The target was an ATP-dependent transcriptional regulator from Desulfitobacterium.

Target sequence: MNFPADQNRGIQSLTYREKEVLRLRVKGYSSKKIAAVLTIEITTVRTHLKHIHSKLGVSSQTKLIQFVHKMHI

Starting minibinder sequence: SSEEEEEEEEEEEESEEDEEELRSLRRLLLQMIQMLREMIRRKERKIKENARRGVSEEEIRREIEELMMLKAMYNFFVELYKEAMKELRKRANQ

In silico complex, binder last:
């Protein structure tokens, strides 16, 4: 099943950059260090973390099913 | 110096906020893992039942692909959960 590339509506899936930020955060990296490692602004890291928390906060099975259908993994 | 003390206070506050966020992420990761485990179990039962019923080969293949995607997501979140647990344990020992 092919999902559209319109990811602005699909806030239920983690983007590649969000996965990178999450991976570094759980290893104990600070936002400042993540920004340096990924060569992005610290405010961008904070925005990614906000989106990660929102997407991981999916509490219903319906939202997770929609998430799976929109991902290519 | 006053500047040095101010920097230490900012670093300590940032570290406490980072730990709170890490605990939040660990909790969210565990919830995601639990939901995925349940979805995987349900999908496996449905695939087994549909195979016994003689549902089309294409439908079975699609369901298996969905199951594989669920398992990949599960493994991804389990790996991250383990890293969060390791980091929190490390901080608790300091």
């Amino acid at each position: 099943m092919n999902f559209p590339a319109d990811q602005n509506r699909g806030i239920q899936s983690l983007t590649y950059r969000e996965k990178e930020v999450l991976r570094l955060r759980v290893k104990g990296y600070s936002s400042k260090k993540i920004a340096a490692v990924l060569t992005i602004e610290i405010t961008t890291v904070r925005t990614h973390l906000k989106h990660i928390h929102s997407k991981l906060g999916v509490s219903s099975q319906t939202k997770l099913i929609q998430f799976v259908h929109k991902m290519h993994i | 110096s006053s500047e040095e003390e101010e920097e230490e206070e900012e670093e300590e506050e940032e570290s406490e906020e980072d730990e709170e966020e890490l605990r939040s992420l660990r909790r969210l990761l565990l919830q995601m893992i639990q939901m995925l485990r349940e979805m995987i179990r349900r999908k496996e039962r449905k695939i087994k039942e549909n195979a016994r019923r003689g549902v089309s080969e294409e439908e079975i293949r699609r369901e298996i692909e969905e199951l594989m995607m669920l398992k990949a997501m599960y493994n991804f979140f389990v790996e991250l959960y383990k890293e969060a647990m390791k980091e929190l344990r490390k901080r608790a020992n300091q």

All structures and binding effects were predicted computationally rather than measured.

The first variant put glutamate in place of Asp18 and glutamine in place of Met32, both in the binder's first helix. Asp18 had formed a salt bridge with target Arg25, and Met32 had rested against target Leu56 and Leu64. Predicted binding improved, and this variant became the incumbent, the design on which further swaps were made. In a shifted pose, Glu18 only grazed target Ser30, while Gln32 stayed against Leu56 and hydrogen-bonded to its backbone. That bond may have helped, although the swaps were not tested separately.

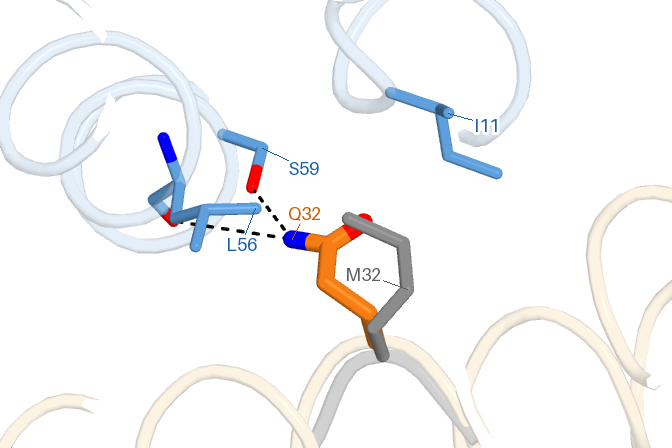
Glutamine (orange) in place of Met32 (gray) near target Ile11, Leu56 and Ser59 (blue), with the old binder superimposed on the new pose. In every panel, a dashed line is a polar contact in that particular model; only those that persist from model to model count as bonds in the text.

In the second helix, valine was tried in place of Leu80, alanine in place of Glu83 and aspartate in place of Glu87. Together the originals had covered target Leu22, Arg23 and Val26 through Gly28. Where these swaps were made, predicted affinity slipped. Val80 lost Arg23, Ala83 scarcely reached the target, and Asp87 kept only Lys27, suggesting that this patch needed longer side chains.

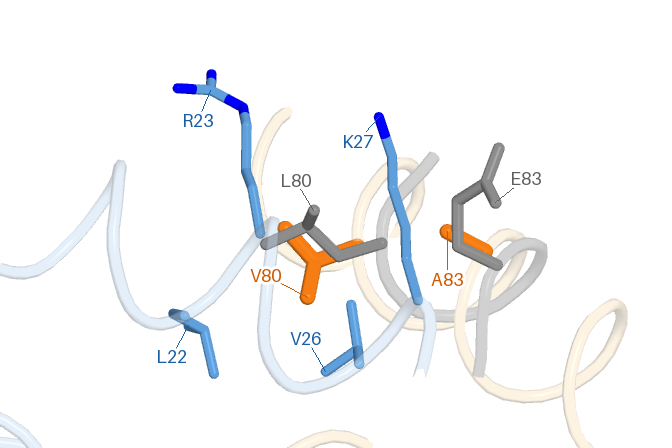
Valine in place of Leu80 and alanine in place of Glu83, near target Leu22, Arg23, Val26 and Lys27.

The next variant carried alanine in place of Leu25, leucine in place of Met35 and serine in place of Met73. On the target, Leu25 had contacted Leu22 and His53, Met35 had met Ile11 and Lys63, and Met73 had brushed Ile11. Of the two designs, the incumbent was by far the better predicted binder. Leu35 retained Lys63, but Ala25 hardly reached His53 and Ser73 made no lasting contact. Lost hydrophobic surface was a plausible cause.

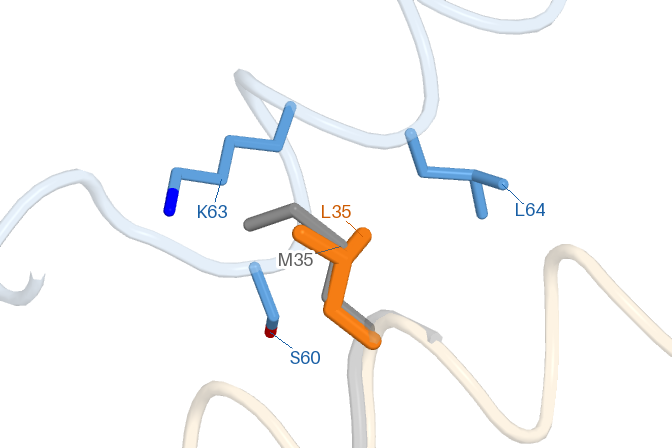
Leucine in place of Met35 near target Ser60, Lys63 and Leu64, with the old binder superimposed.

Asparagine in place of Leu28, which had lain against target Leu56, was paired with arginine in place of Ile64, which had no stable target contact. Modelled binding suffered. The pose shifted, with Asn28 still against Leu56 and Arg64 still unengaged. A polar amide was probably a poorer partner for the target's leucine.

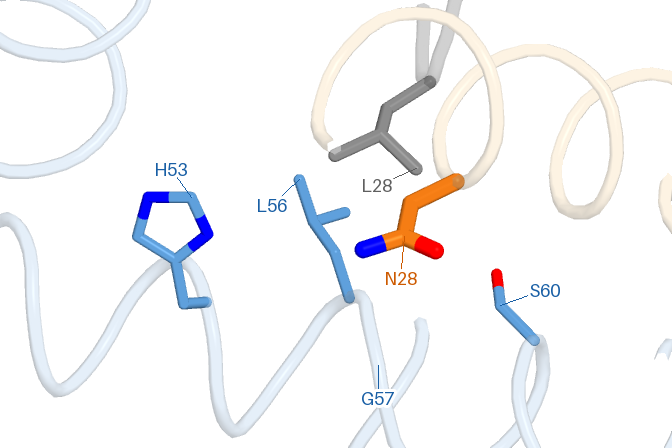
Asparagine in place of Leu28, near target His53, Leu56, Gly57 and Ser60.

Lysine in place of Glu18, at the fringe near target Ser30, came with valine in place of Met39, which had touched target Ile11. With these swaps, computed affinity fell. Lys18 skimmed target Arg25, Gly28 and Ser30, while Val39 only brushed target Leu64, Phe67 and Val68. Either a positive charge near Arg25 or valine's shorter reach could have been responsible.

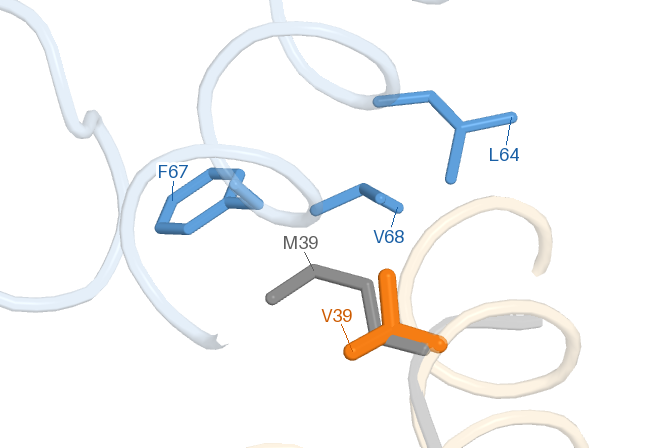
Valine in place of Met39 near target Leu64, Phe67 and Val68, with the old binder superimposed.

Another variant had tyrosine in place of Glu21, arginine in place of Met73 and lysine in place of Glu83. Glu21 had paired with target Arg25 and touched His53, Met73 had grazed target Ile11, and Glu83 had met target Val26 and Lys27. The incumbent was predicted to bind better. In an altered pose, Tyr21 kept both neighbours and hydrogen-bonded to the backbone of target Leu49, but the salt bridge was gone. Arg73 approached target Lys63, and Lys83 lost Lys27. All three swaps made the binder more positive, which probably suited these basic residues poorly.

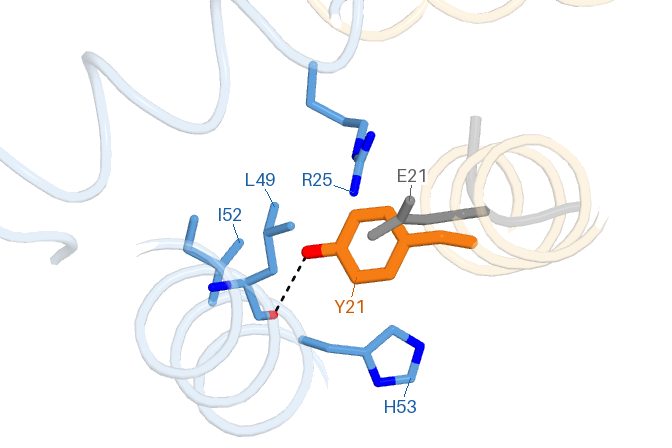
Tyrosine in place of Glu21, near target Arg25, Leu49, Ile52 and His53.

Asparagine in place of Gln31 was combined with arginine in place of Glu65 and alanine in place of Glu87. Gln31 had brushed target Ser60, Glu65 had no regular partner, and Glu87 had rested on target Lys27 and Gly28. Predicted binding weakened. Neither Asn31 nor Arg65 held a target contact, and Ala87 kept only glancing ones, so shortening at positions 31 and 87 may have loosened the fit.

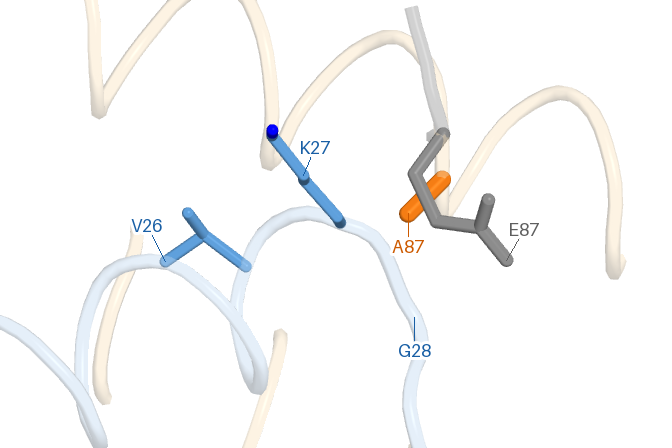
Alanine in place of Glu87, near target Val26, Lys27 and Gly28.

Aspartate in place of Glu18 was then joined by asparagine in place of Leu29. Both originals had made only light contacts, Glu18 with target Ser30 and Leu29 with target Leu22, Val26 and Leu56. Here expected affinity dropped steeply. The binder could not be placed reliably, leaving no contacts to interpret. Since the starting design had accommodated Asp18, suspicion fell on polar Asn29, which may have disturbed the interface or the binder's own core.

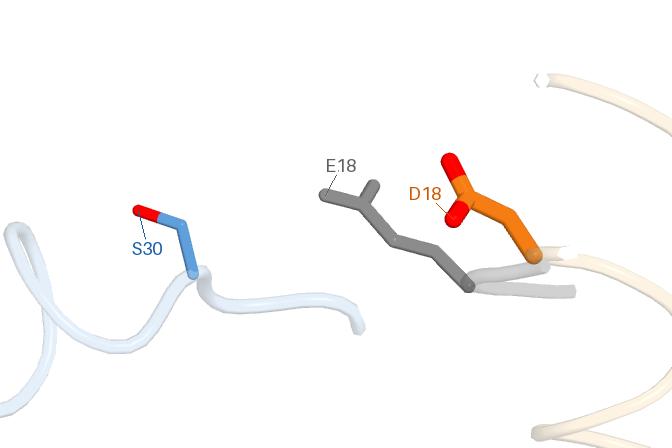
Aspartate in place of Glu18, shown with target Ser30.

Methionine in place of Phe76, which had leaned on target Lys19, accompanied alanine in place of Glu87, the partner of target Lys27 and Gly28. The incumbent was much the stronger predicted binder. Met76 still met Lys19, while Ala87 largely withdrew. An aromatic ring might cover lysine's aliphatic stem better than methionine does, but the contacts did not explain so large a loss.

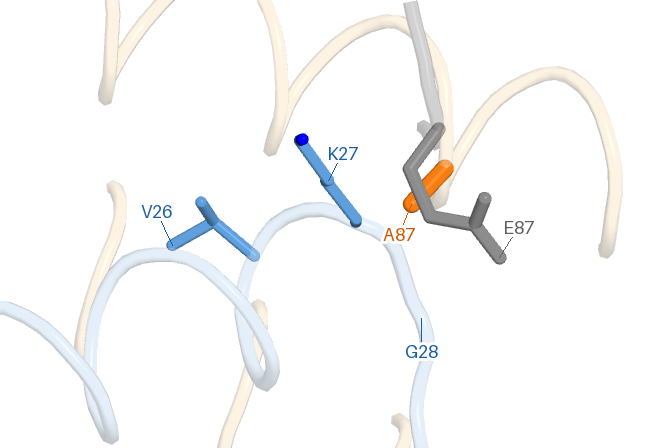
Alanine in place of Glu87, beside target Val26, Lys27 and Gly28.

Alanine in place of Glu87 was also tried with leucine in place of Gln32 and phenylalanine in place of Met39. The originals had engaged, respectively, target Lys27 and Gly28, Leu56, and Ile11. Computed binding suffered greatly. The pose moved, Phe39 settled on target Leu64 and Val68, and Ala87 again made little contact. Leu32 touched Leu56 but could not hydrogen-bond to its backbone, a loss that the new hydrophobic contacts apparently did not repay.

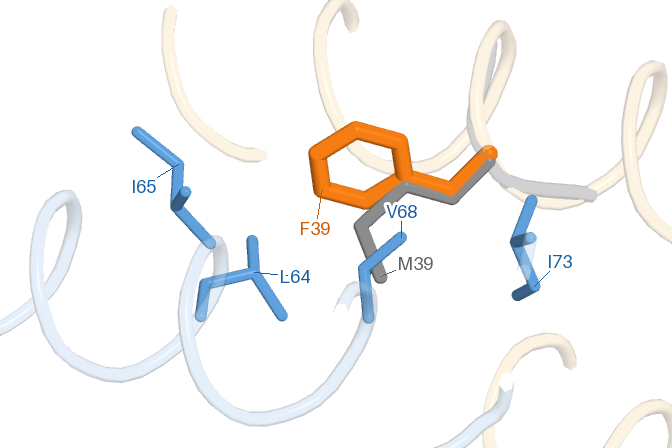
Phenylalanine in place of Met39 near target Leu64, Ile65, Val68 and Ile73, with the old binder superimposed.

The following variant put leucine in place of Lys43, arginine in place of Glu59 and isoleucine in place of Leu80. Only Leu80 had consistently touched the target, at Leu22, Arg23 and Val26. With these swaps predicted affinity climbed, and all three passed into the new incumbent. Ile80 kept the same partners, Arg59 stayed unengaged, and Leu43 brushed target Phe67, Met71 and Ile73. Binder Glu38 now met target Leu64, and binder Glu66 met Phe67 and Met71. Closer seating against the target's hydrophobic C-terminal region may have helped, though no single swap could be credited.

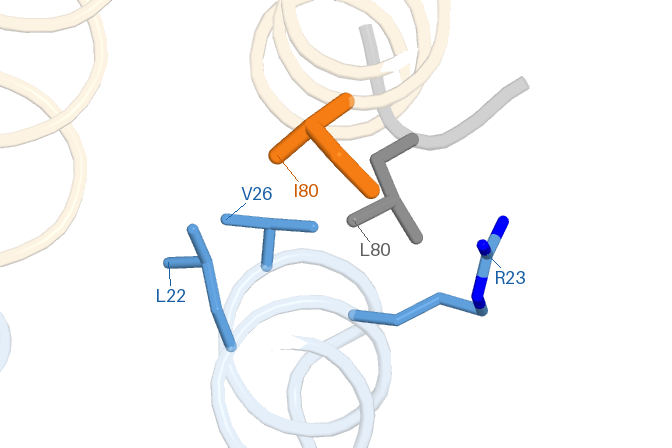
Isoleucine in place of Leu80, near target Leu22, Arg23 and Val26.

On this background came asparagine in place of Glu66, methionine in place of Phe76 and glycine in place of Ala84. On the target, Glu66 had contacted Phe67 and Met71, Phe76 had covered Lys19 and Leu22, and Ala84 had met Val26. Of the two, the incumbent was the better modelled binder. Asn66 and Gly84 made only faint contacts, and Met76 lost Leu22, suggesting thinner packing along the second helix.

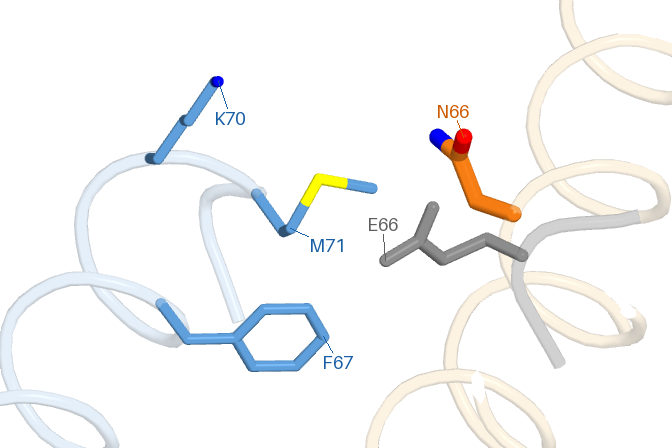
Asparagine in place of Glu66, near target Phe67, Lys70 and Met71.

Glycine in place of Ala84, the neighbour of target Val26, recurred with alanine in place of both Glu10 and Asn50, neither of which had a stable target contact. Predicted binding declined. The new alanines stayed unengaged, Gly84 scarcely reached Val26, and binder Ile80 lost that residue too. Removing the methyl group may have cost both packing and helix stability.

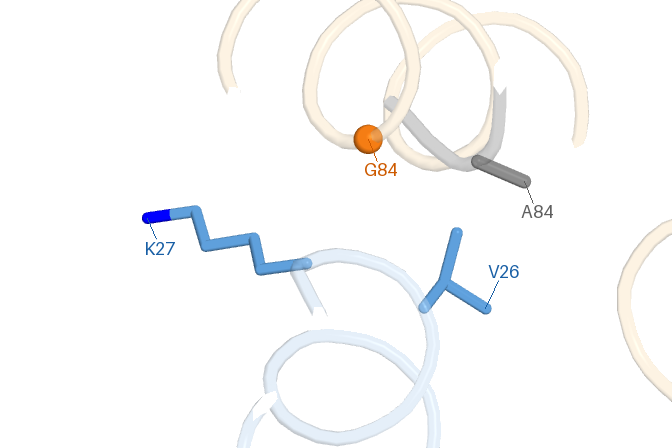
Glycine in place of Ala84, near target Val26 and Lys27.

A related variant had only alanine in place of the noncontacting Glu10 and glycine in place of Ala84, opposite target Val26. Computed affinity slipped here as well. Gly84 again made little contact and binder Ile80 left Val26. The loss therefore did not require the swap at position 50, and glycine was the likelier cause.

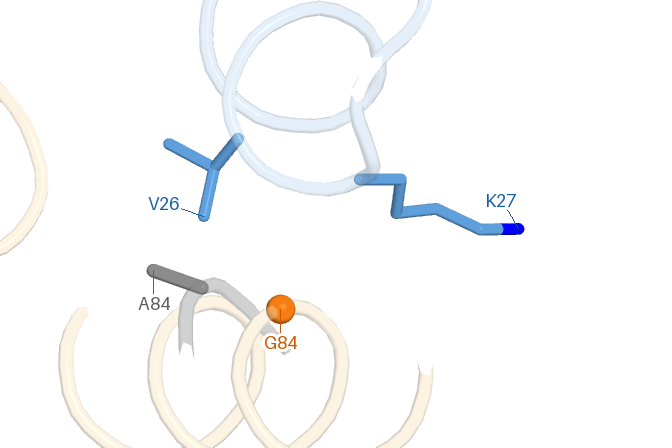
Glycine in place of Ala84, beside target Val26 and Lys27.

Asparagine in place of Gln31 was next combined with leucine in place of Met35 and glutamine in place of Glu66. Gln31 had made a backbone hydrogen bond to target Ser60, Met35 had touched target Ser60 and Lys63, and Glu66 had met target Phe67 and Met71. Neither design was clearly the better predicted binder, so the incumbent stayed. Asn31 only grazed Ser60 and Gln66 lost Phe67, but Leu35 added target Leu64, perhaps compensating. This tolerance suggested that the earlier large loss involving Leu35 owed more to Ala25 or Ser73.

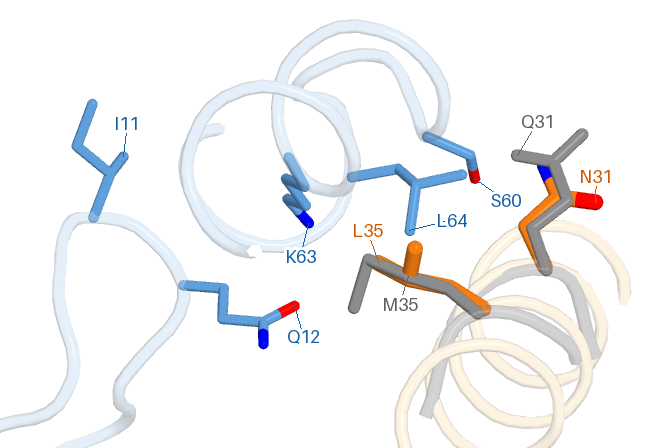
Leucine in place of Met35 and asparagine in place of Gln31, near target Ile11, Gln12, Ser60, Lys63 and Leu64.

Tryptophan in place of both Leu28 and Arg59 came with tyrosine in place of Gln32. Arg59 had no steady partner; the other two had rested on target Leu56, with Gln32 hydrogen-bonding to its backbone and to target Lys63. Modelled binding suffered. Trp28 spread across target His53, Leu56 and Gly57, Trp59 remained unengaged, and Tyr32 touched Leu56 without either hydrogen bond. Added bulk seemed a poor substitute for those polar interactions.

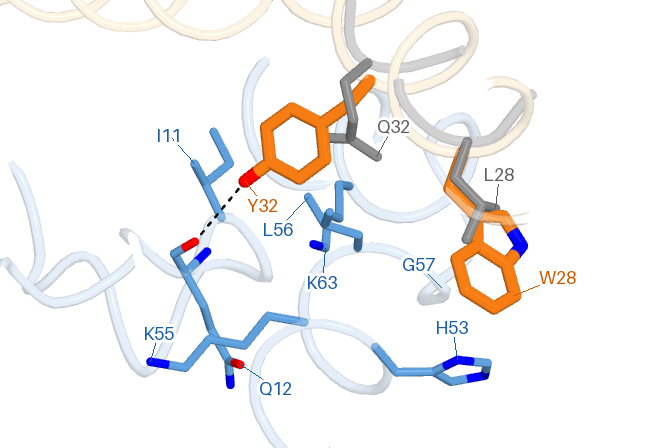
Tyrosine in place of Gln32 and tryptophan in place of Leu28, near target residues including His53, Leu56, Gly57 and Lys63.

Alanine in place of the noncontacting Glu10 was paired with asparagine in place of Glu66, which had lain on target Phe67 and Met71. Predicted affinity was essentially preserved, and the incumbent was retained. Asn66 kept only Met71, so its Phe67 contact appeared dispensable. The tolerance of Ala10 further implicated Gly84 in the earlier losses.

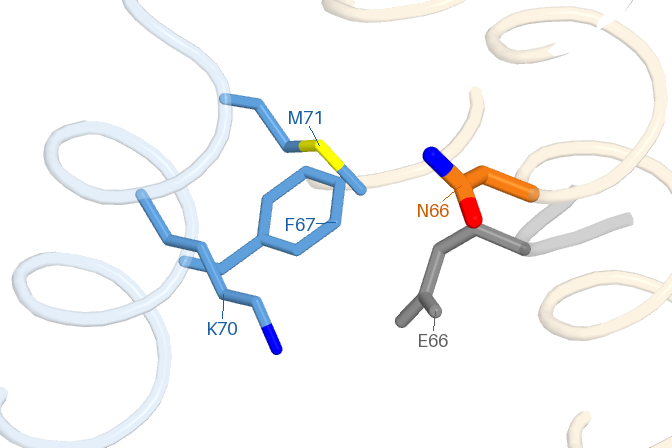
Asparagine in place of Glu66, beside target Phe67, Lys70 and Met71.

Tyrosine in place of Met35, which had touched target Ser60 and Lys63, was tried with tryptophan in place of Ala84, which had touched target Val26. The better predicted binder was the incumbent. Tyr35 kept Lys63 and Trp84 kept Val26, but the pose shifted, and binder Glu38 and Met39 both lost target Leu64. The large rings may have displaced the binder from its closer fit.

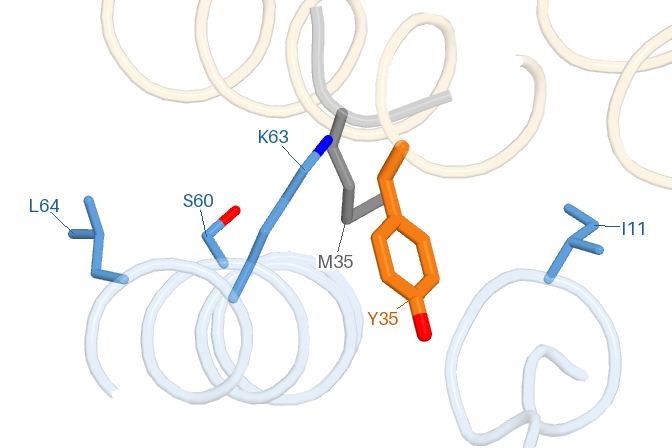
Tyrosine in place of Met35, near target Ile11, Ser60, Lys63 and Leu64.

The best design overall thus carried Glu18, Gln32, Leu43, Arg59 and Ile80. It was predicted to bind far better than the starting design, with a confidently modelled interface.

Final sequence: SSEEEEEEEEEEEESEEEEEELRSLRRLLLQQIQMLREMIRRLERKIKENARRGVSEERIRREIEELMMLKAMYNFFVEIYKEAMKELRKRANQ

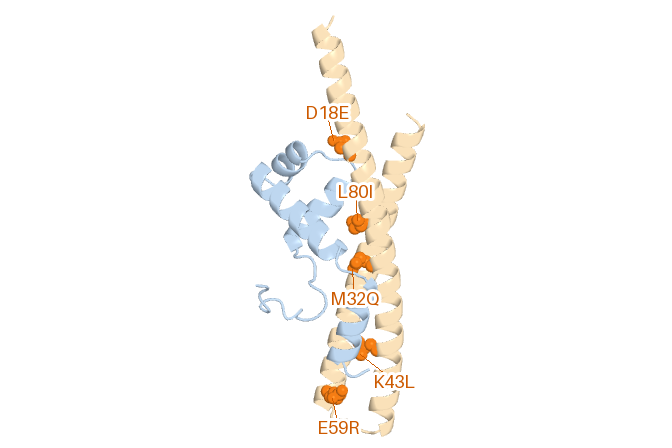
The final complex, with the target pale blue, the binder pale orange and side chains that differ from the start as orange spheres.

The predictions favored a hydrophobic centre, with binder Leu25, Leu28, Phe76, Phe77 and Ile80 covering the target around Leu22, Val26 and Leu56. Alanine suited binder position 84, methionine or leucine position 35, and methionine position 39, where it reached target Leu64 and Phe67. Around this centre they favored specific polar partners: Gln32 for the backbone of target Leu56 and for Lys63, and glutamates at binder positions 21, 83 and 87 facing target Arg25 and Lys27. Binder positions 10 and 66 were more permissive.

The predictions argued against added positive charge near the target's basic residues, asparagine at binder positions 28 or 29, shortened side chains at 25, 39, 80 or 87, glycine at 84, and aromatic rings at 32, 35, 39 or 84. Because every variant combined several swaps, each of these preferences remained an inference.